# Mutating a minibinder against THO complex subunit 1

The target was THO complex subunit 1.

Target sequence: MTGEQIESFAIRLGEQWKALAPYLEMKDSDIRQIELDSEDMKMRAKQLLVAWQDQEGAHATPENLITALNKAGLSDLAESLTNDTDSSS

Starting binder sequence: SERERKIRRAILIIENMILALGRMLRKIAAIIENSKDEGERKFYQEKFATATKDIKYLNFLKKELQEELN

Backbone model:
Amino acid sequence: MTGEQIESFAIRLGEQWKALAPYLEMKDSDIRQIELDSEDMKMRAKQLLVAWQDQEGAHATPENLITALNKAGLSDLAESLTNDTDSSS
Amino acid sequence: SERERKIRRAILIIENMILALGRMLRKIAAIIENSKDEGERKFYQEKFATATKDIKYLNFLKKELQEELN
């Protein structure tokens, strides 16, 4: 995912970042560190997405994020991300 | 206002610094986890603590600047 995609989606993810984190294979220690680093939910979501991107490299694709979102029960956010990846802009 | 724009820019810079430090912390944690040398682990544990303090200070500065906008 691009930096712009991460920035845009982090705002929408917001407070739901902690629900998503286990499905991105984040350790409990990673989640705790993200909480300690900021109280701002946008920043926490951003750090989560950047950590996932650093961990997965080329596998940090929108398709894989959509799969994780659906597993986390965040299907509305998964549909939102699907719509954003359309090239209709 | 010009003052508000400068404050908002400073907040963005601070946020980017926090993000960069977070990425560095994860790299340091991986080095500590994988190291077989006790001296190396202690050295990077100290770097981890320093970066953590920097993040806390940056969060404090961000809070102060946000209050200036209100």
């Amino acid at each position: 995912m691009t930096g712009e995609q991460i920035e845009s989606f982090a705002i929408r993810l917001g407070e739901q970042w902690k629900a998503l984190a286990p499905y991105l294979e984040m350790k409990d220690s990673d989640i705790r560190q993200i909480e300690l680093d900021s109280e701002d939910m946008k920043m926490r979501a951003k750090q989560l997405l950047v950590a996932w991107q650093d961990q997965e490299g080329a596998h940090a694709t929108p398709e894989n994020l959509i799969t994780a979102l659906n597993k986390a029960g965040l299907s509305d956010l998964a549909e939102s991300l699907t719509n954003d990846t359309d090239s209709s802009s | 206002s010009e003052r508000e724009r400068k404050i908002r820019r400073a907040i963005l810079i601070i946020e980017n610094m926090i993000l960069a430090l977070g990425r560095m912390l994860r790299k340091i944690a991986a080095i500590i986890e994988n190291s077989k040398d006790e001296g190396e682990r202690k050295f990077y544990q100290e770097k981890f603590a320093t970066a953590t303090k920097d993040i806390k200070y940056l969060n404090f500065l961000k809070k102060e600047l946000q209050e200036e906008l209100n």

Every structure and binding effect described here was computed, not measured.

## Step 1: E15M+L25N

In simulations of the complex, the E15M+L25N variant was predicted to bind far less favorably than the starting design, which remained the running best. Binder E15, on helix 1, had formed a salt bridge with target K42 and rested against M43, while binder L25 had only grazed target Q33 and D37. The variant had no reliable pose. Methionine cannot keep the bridge, but either mutation could have been responsible.

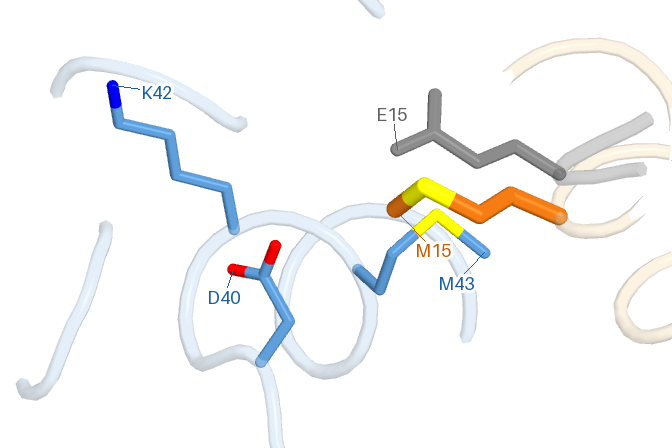
E15M beside target D40, K42 and M43, with the old side chain gray, the new one orange and target residues blue. In every panel, a dashed line is a polar contact in that particular model; the text counts only contacts that most of the models share.

## Step 2: E15S+K63L

Predicted engagement of the target by the E15S+K63L variant waned sharply. Both mutations removed a charge: binder E15 had paired with target K42, and binder K63, on helix 2, with target E39. No dependable placement emerged, so blaming the lost salt bridges was only an inference.

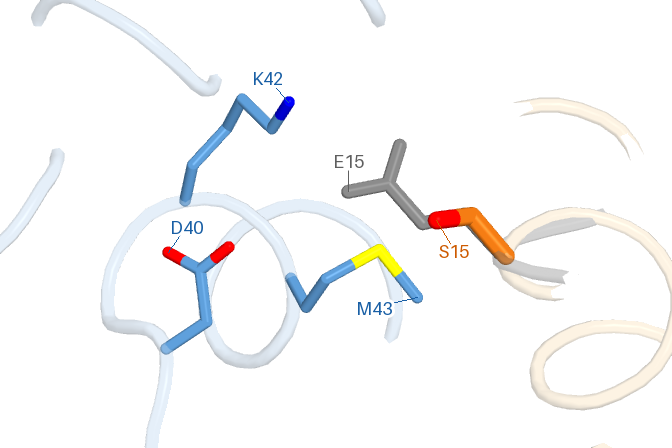
E15S overlaid on the earlier pose, near target D40, K42 and M43.

## Step 3: L19E+R26W

The L19E+R26W variant, built from the running best, was predicted to be much the weaker binder. On helix 1, binder L19 had lain against target K46, Q47 and V50, and binder R26 had touched target A51 and bridged to D54. The new pose was uncertain. Putting a carboxylate into a packed site and losing arginine's charge were both plausible costs.

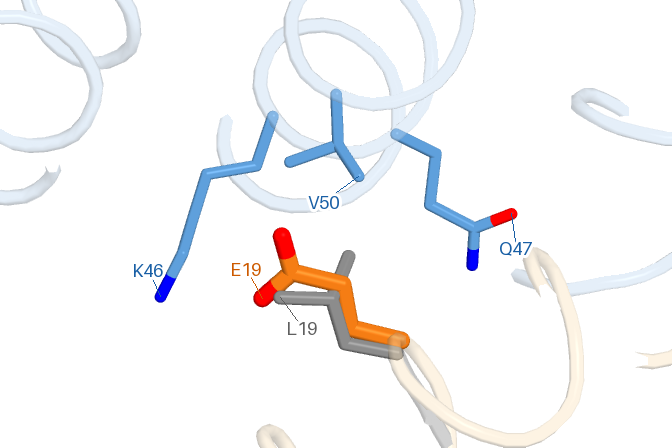
L19E overlaid on the earlier pose, near target K46, Q47 and V50.

## Step 4: I18Y+K63Y

Had the binder taken on I18Y+K63Y, the expected result would have been a large loss of binding. Binder I18, on helix 1, had made a nonpolar contact with target M43, and binder K63 had paired with target E39. A rigid tyrosine ring may have fitted poorly beside M43, although the variant could not be placed well enough to tell.

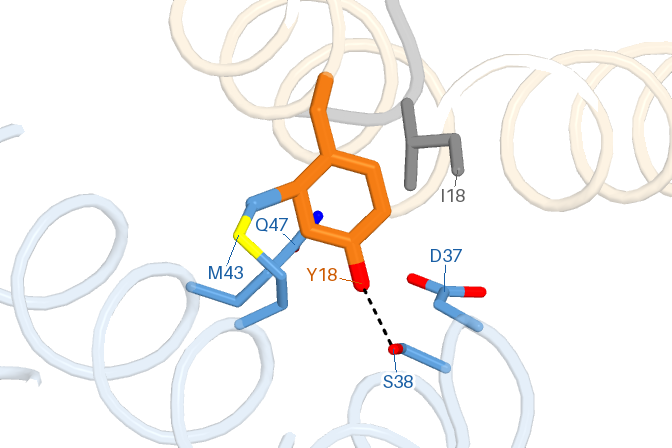
I18Y with target D37, S38, M43 and Q47.

## Step 5: E15Q+F48L

In the modelled complex, E15Q+F48L was computed to bind far less favorably than the running best. Binder F48, on helix 2, had merely brushed target Q33. Glutamine keeps the shape of binder E15 without its charge, which suggested that the bridge to target K42 mattered. With a second mutation present and no trustworthy pose, that reading stayed tentative.

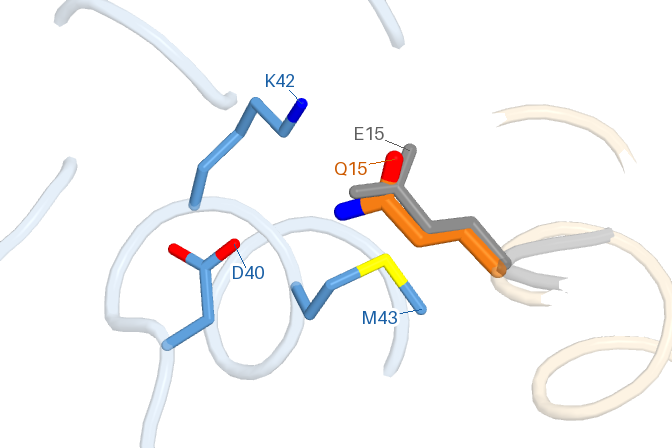
E15Q on the earlier pose, beside target D40, K42 and M43.

## Step 6: R23K+L25M

With R23K+L25M, computed engagement of the target waned. On helix 1, lysine kept the salt bridge that binder R23 had made with target D54, but leaned on D54 instead of V50. Binder M25 only skimmed target Q33, and the bridge from binder K63 to target E39 disappeared. Even conservative mutations apparently disturbed the fit.

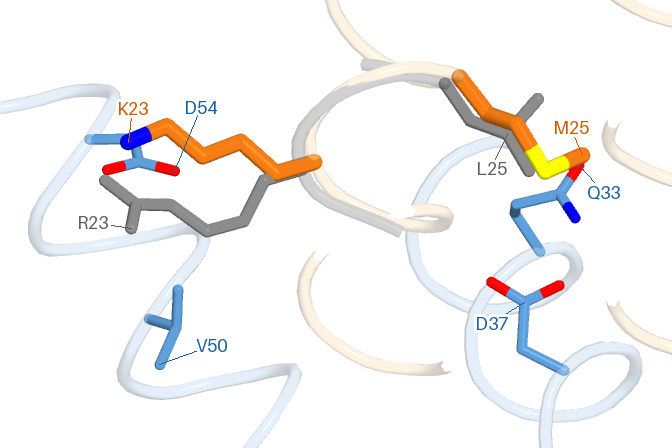
R23K and L25M with target Q33, D37, V50 and D54.

## Step 7: R23S+E33L

Made from the running best, the R23S+E33L variant was by far the weaker binder in the prediction. Helix 1 gave up the charges that had linked binder R23 to target D54 and binder E33 to target K27. No convincing pose remained, and the effects of the two mutations could not be separated.

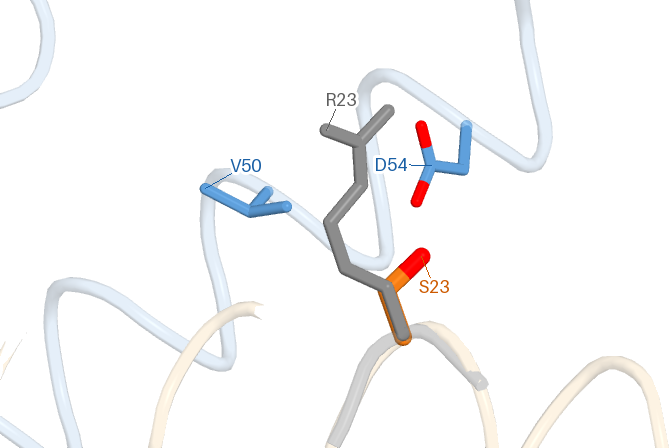
R23S on the earlier pose, beside target V50 and D54.

## Step 8: R8E+K63S

Adopting R8E+K63S was expected to leave binding about the same, and the running best was kept. Binder position 8, on helix 1, had no lasting target contact before or after. Serine at 63 lost the salt bridge to target E39, which therefore looked dispensable. This shifted suspicion in steps 2 and 4 toward E15S and I18Y.

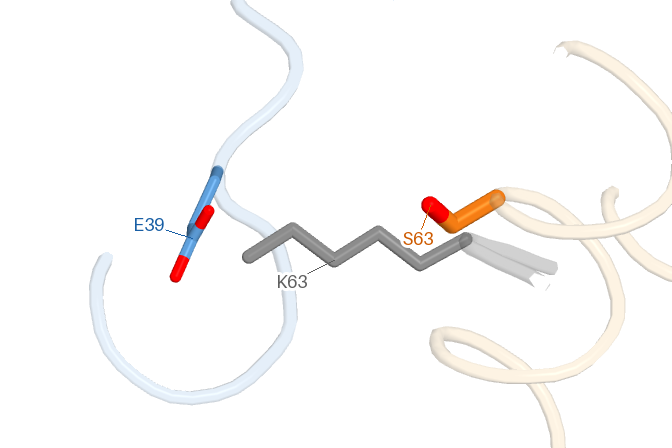
K63S with target E39.

## Step 9: E15T+L19F

Simulations predicted that E15T+L19F would bind the target much less favorably than the running best. Threonine could not reproduce the ionic pairing with target K42, and phenylalanine may have been too bulky for leucine's place against target K46, Q47 and V50. The pose was too uncertain to confirm either idea.

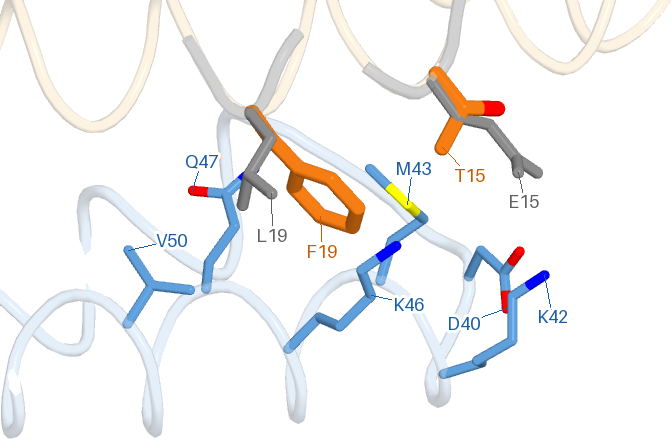
E15T and L19F on the earlier pose, with target D40, K42, M43, K46, Q47 and V50.

## Step 10: I55K+K62R

Modelled engagement by the I55K+K62R variant declined. On helix 2, binder I55 had sat against target D37, and binder K62 had formed a salt bridge with target D40. Positive side chains might seem suited to these acidic partners, yet the variant found no clear pose, and the contacts did not explain the result.

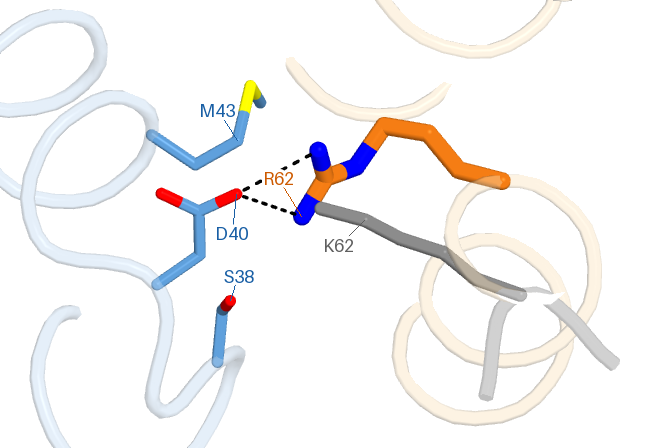
K62R with target S38, D40 and M43.

## Step 11: L25I+E33A

The L25I+E33A variant, derived from the running best, was computed to be a far weaker binder. Binder L25 had made only glancing contact with target Q33 and D37, whereas binder E33 had bridged to target K27. Losing that bridge, or isoleucine's lower preference for helices, may have contributed, but there was no reliable pose to inspect.

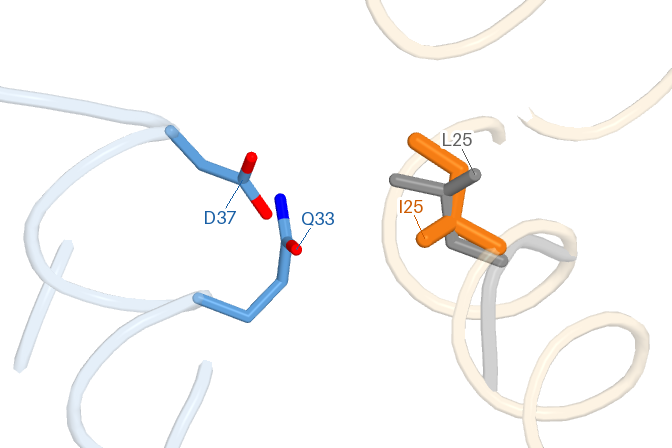
L25I on the earlier pose, near target Q33 and D37.

## Step 12: E15I+E33L

Had the binder acquired E15I+E33L, a severe loss of binding would have been expected. Two glutamates on helix 1 became hydrocarbon side chains, unable to pair with target K42 and K27. The variant could not be placed with confidence, as with every earlier mutation at either position.

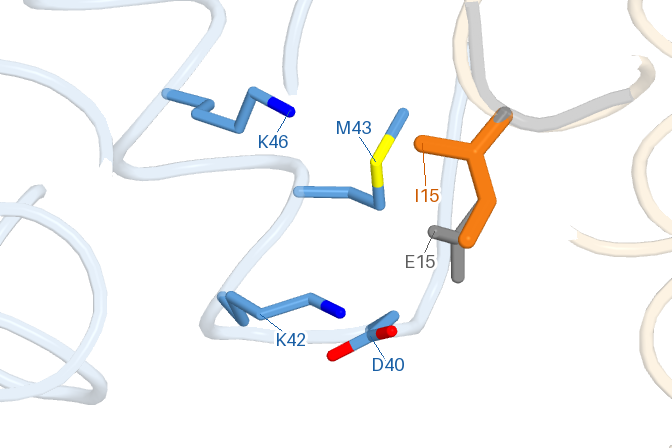
E15I on the earlier pose, near target D40, K42, M43 and K46.

## Step 13: A30R+K62F

In the modelled complex, A30R+K62F was predicted to bind more favorably than the running best, which it replaced. Binder A30, on helix 1, had made no steady contact, but the longer arginine reached target D30 and formed a salt bridge. At binder position 62, phenylalanine traded the bridge with target D40 for packing against the same residue. The new charge pair, the ring's broad surface or both could have supplied the gain.

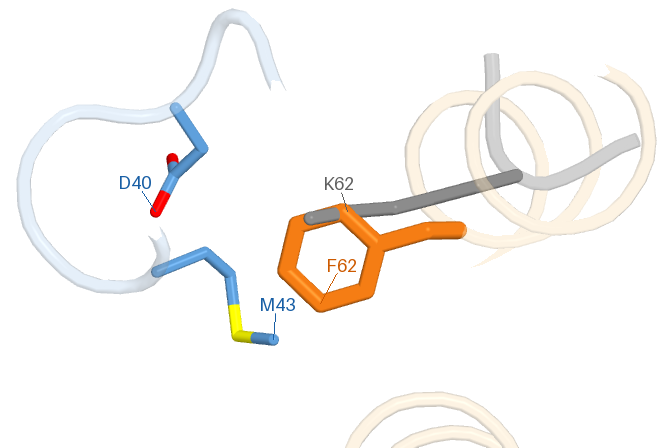
K62F with target D40 and M43.

## Step 14: R23S+E46K

Predicted engagement by the R23S+E46K variant intensified, and it became the running best. Binder S23 hydrogen-bonded to target D54, replacing arginine's salt bridge and its contact with target V50. Binder R26 switched its bridge from target D54 to D37.

Binder position 46, on helix 2, made no steady contact with either side chain, though lysine may have offset the positive charge lost at 23. R23S had fared badly in step 7, so its partner mutation or the surrounding design evidently mattered.

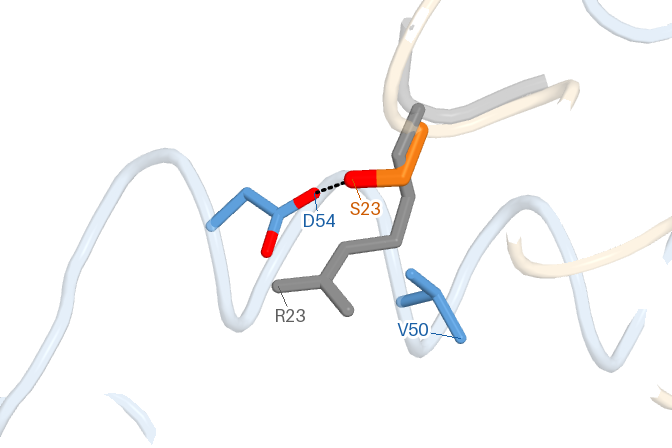
R23S with target V50 and D54.

## Step 15: F48L+I55K

Built on the new running best, F48L+I55K was predicted to be much the weaker binder. Leucine lost the packing that binder F48 now made against target Q33, while binder K55 formed a salt bridge with target D37. Binder R26 returned from target D37 to D54, and binder I18 and R26 both lost hydrogen bonds to target Q47. The added bridge apparently did not repay these losses.

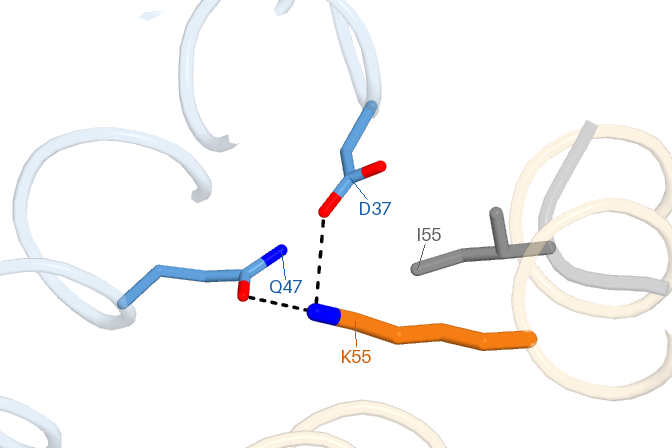
I55K with target D37 and Q47.

## Step 16: I18V+L19D

Taking on I18V+L19D was expected to cost the binder heavily in affinity. Binder I18 had touched target M43 and made a backbone hydrogen bond with Q47, and binder L19 had nestled against target M43, K46 and Q47. Shortening both side chains and charging one probably spoiled this nonpolar patch, though no dependable pose showed how.

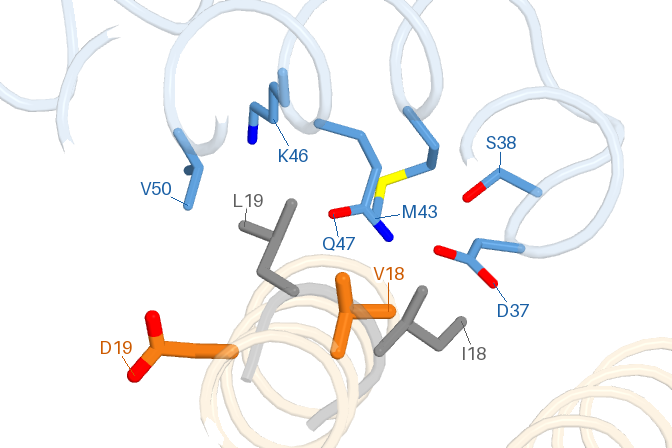
I18V and L19D on the earlier pose, with target D37, S38, M43, K46, Q47 and V50.

## Step 17: E15L+G22A

In simulations, E15L+G22A was computed to bind far less favorably than the running best. Binder E15 by now bridged to both target K42 and K46, which leucine could not do. Binder G22, on helix 1, had lain just within reach of target D37 and Q47, so an added methyl group might also have crowded them. The variant's placement was unresolved.

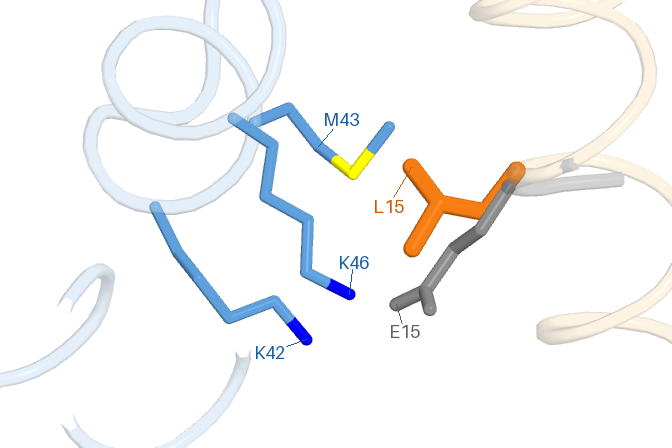
E15L on the earlier pose, beside target K42, M43 and K46.

## Step 18: I55L+F62Y

Computed engagement by the I55L+F62Y variant persisted essentially unchanged, so neither mutation was kept. Binder L55 rested on target D37 as isoleucine had. Binder Y62 preserved the ring's contacts with target D40 and M43 and added a hydrogen bond to K42, perhaps worth little because water competes for such bonds.

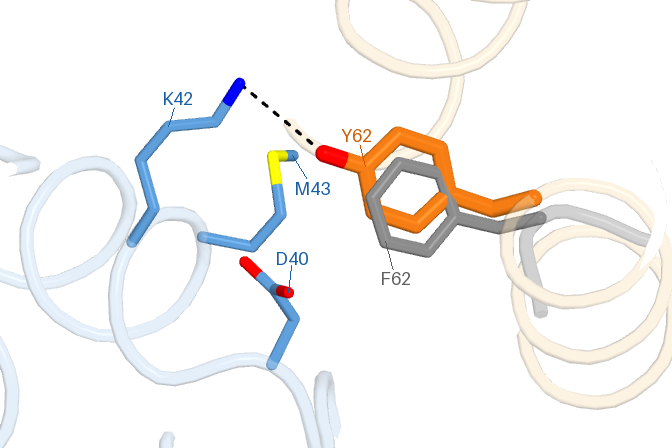
F62Y with target D40, K42 and M43.

## Step 19: I18M+A29N

Giving the binder I18M+A29N was predicted to improve binding, and both mutations were carried forward. Flexible binder M18 retained the contact with target M43 and the backbone hydrogen bond with Q47. Binder N29, on helix 1, grazed target D30, where alanine had made no steady contact.

Elsewhere, binder R26 settled against target D30 and lost its bridge to D37, while binder R30 came against target K27. Binder N59 exchanged a hydrogen bond to the target D37 backbone for one to S38, and binder F62 left target M43. The gain may have reflected this wider adjustment, and neither mutation could be credited alone.

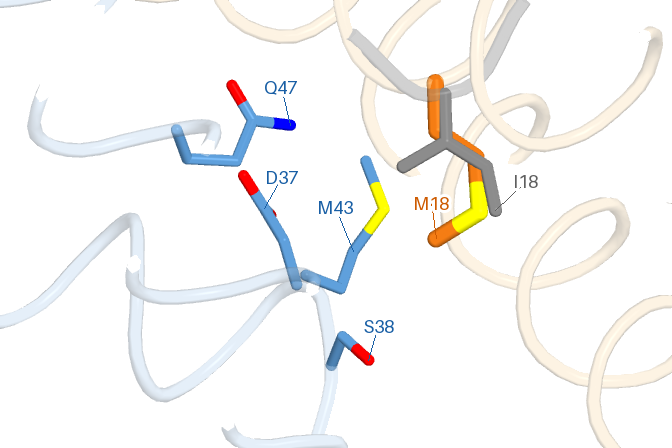
I18M with target D37, S38, M43 and Q47.

## The resulting design

The overall best was the design from step 19, carrying I18M+R23S+A29N+A30R+E46K+K62F. It was predicted to bind far better than the starting design, with a confidently modelled interface.

Final sequence: SERERKIRRAILIIENMMLALGSMLRKINRIIENSKDEGERKFYQKKFATATKDIKYLNFLFKELQEELN

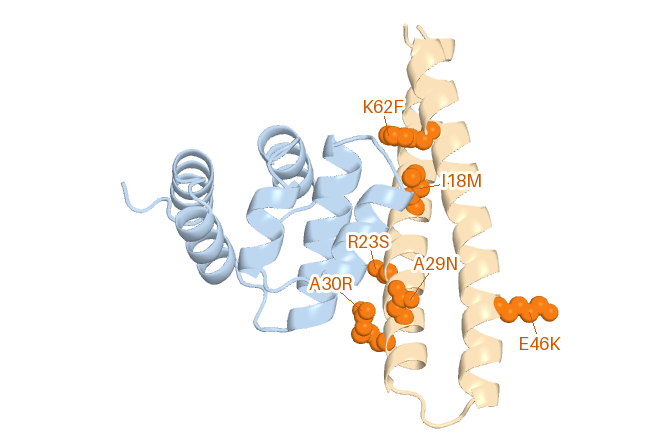
The whole final complex, with the target pale blue, the binder pale orange and side chains that differ from the start as orange spheres.

## What this target wants from a binder

On helix 1, the predictions favored glutamate at 15, facing target K42 and K46, and aliphatic side chains at 18 and 19, methionine and leucine, around target M43 and Q47. Further along, the best design used serine at 23 and arginine at 26 to engage target D54, and arginine at 30 to reach target D30.

On helix 2, they favored isoleucine or leucine at 55 against target D37 and accepted phenylalanine or tyrosine at 62 against target D40. Binder N59, never mutated, hydrogen-bonded to target S38 and E39, whereas the salt bridge from binder K63 appeared optional.

The changes to avoid were removing the charge at binder position 15, placing an acid or a ring at 19, tyrosine or valine at 18, and lysine at 55. Replacing binder E33 also always accompanied predicted losses, although its bridge to target K27 was absent from the final interface. Because every step paired two mutations, these preferences for single positions remained inferences.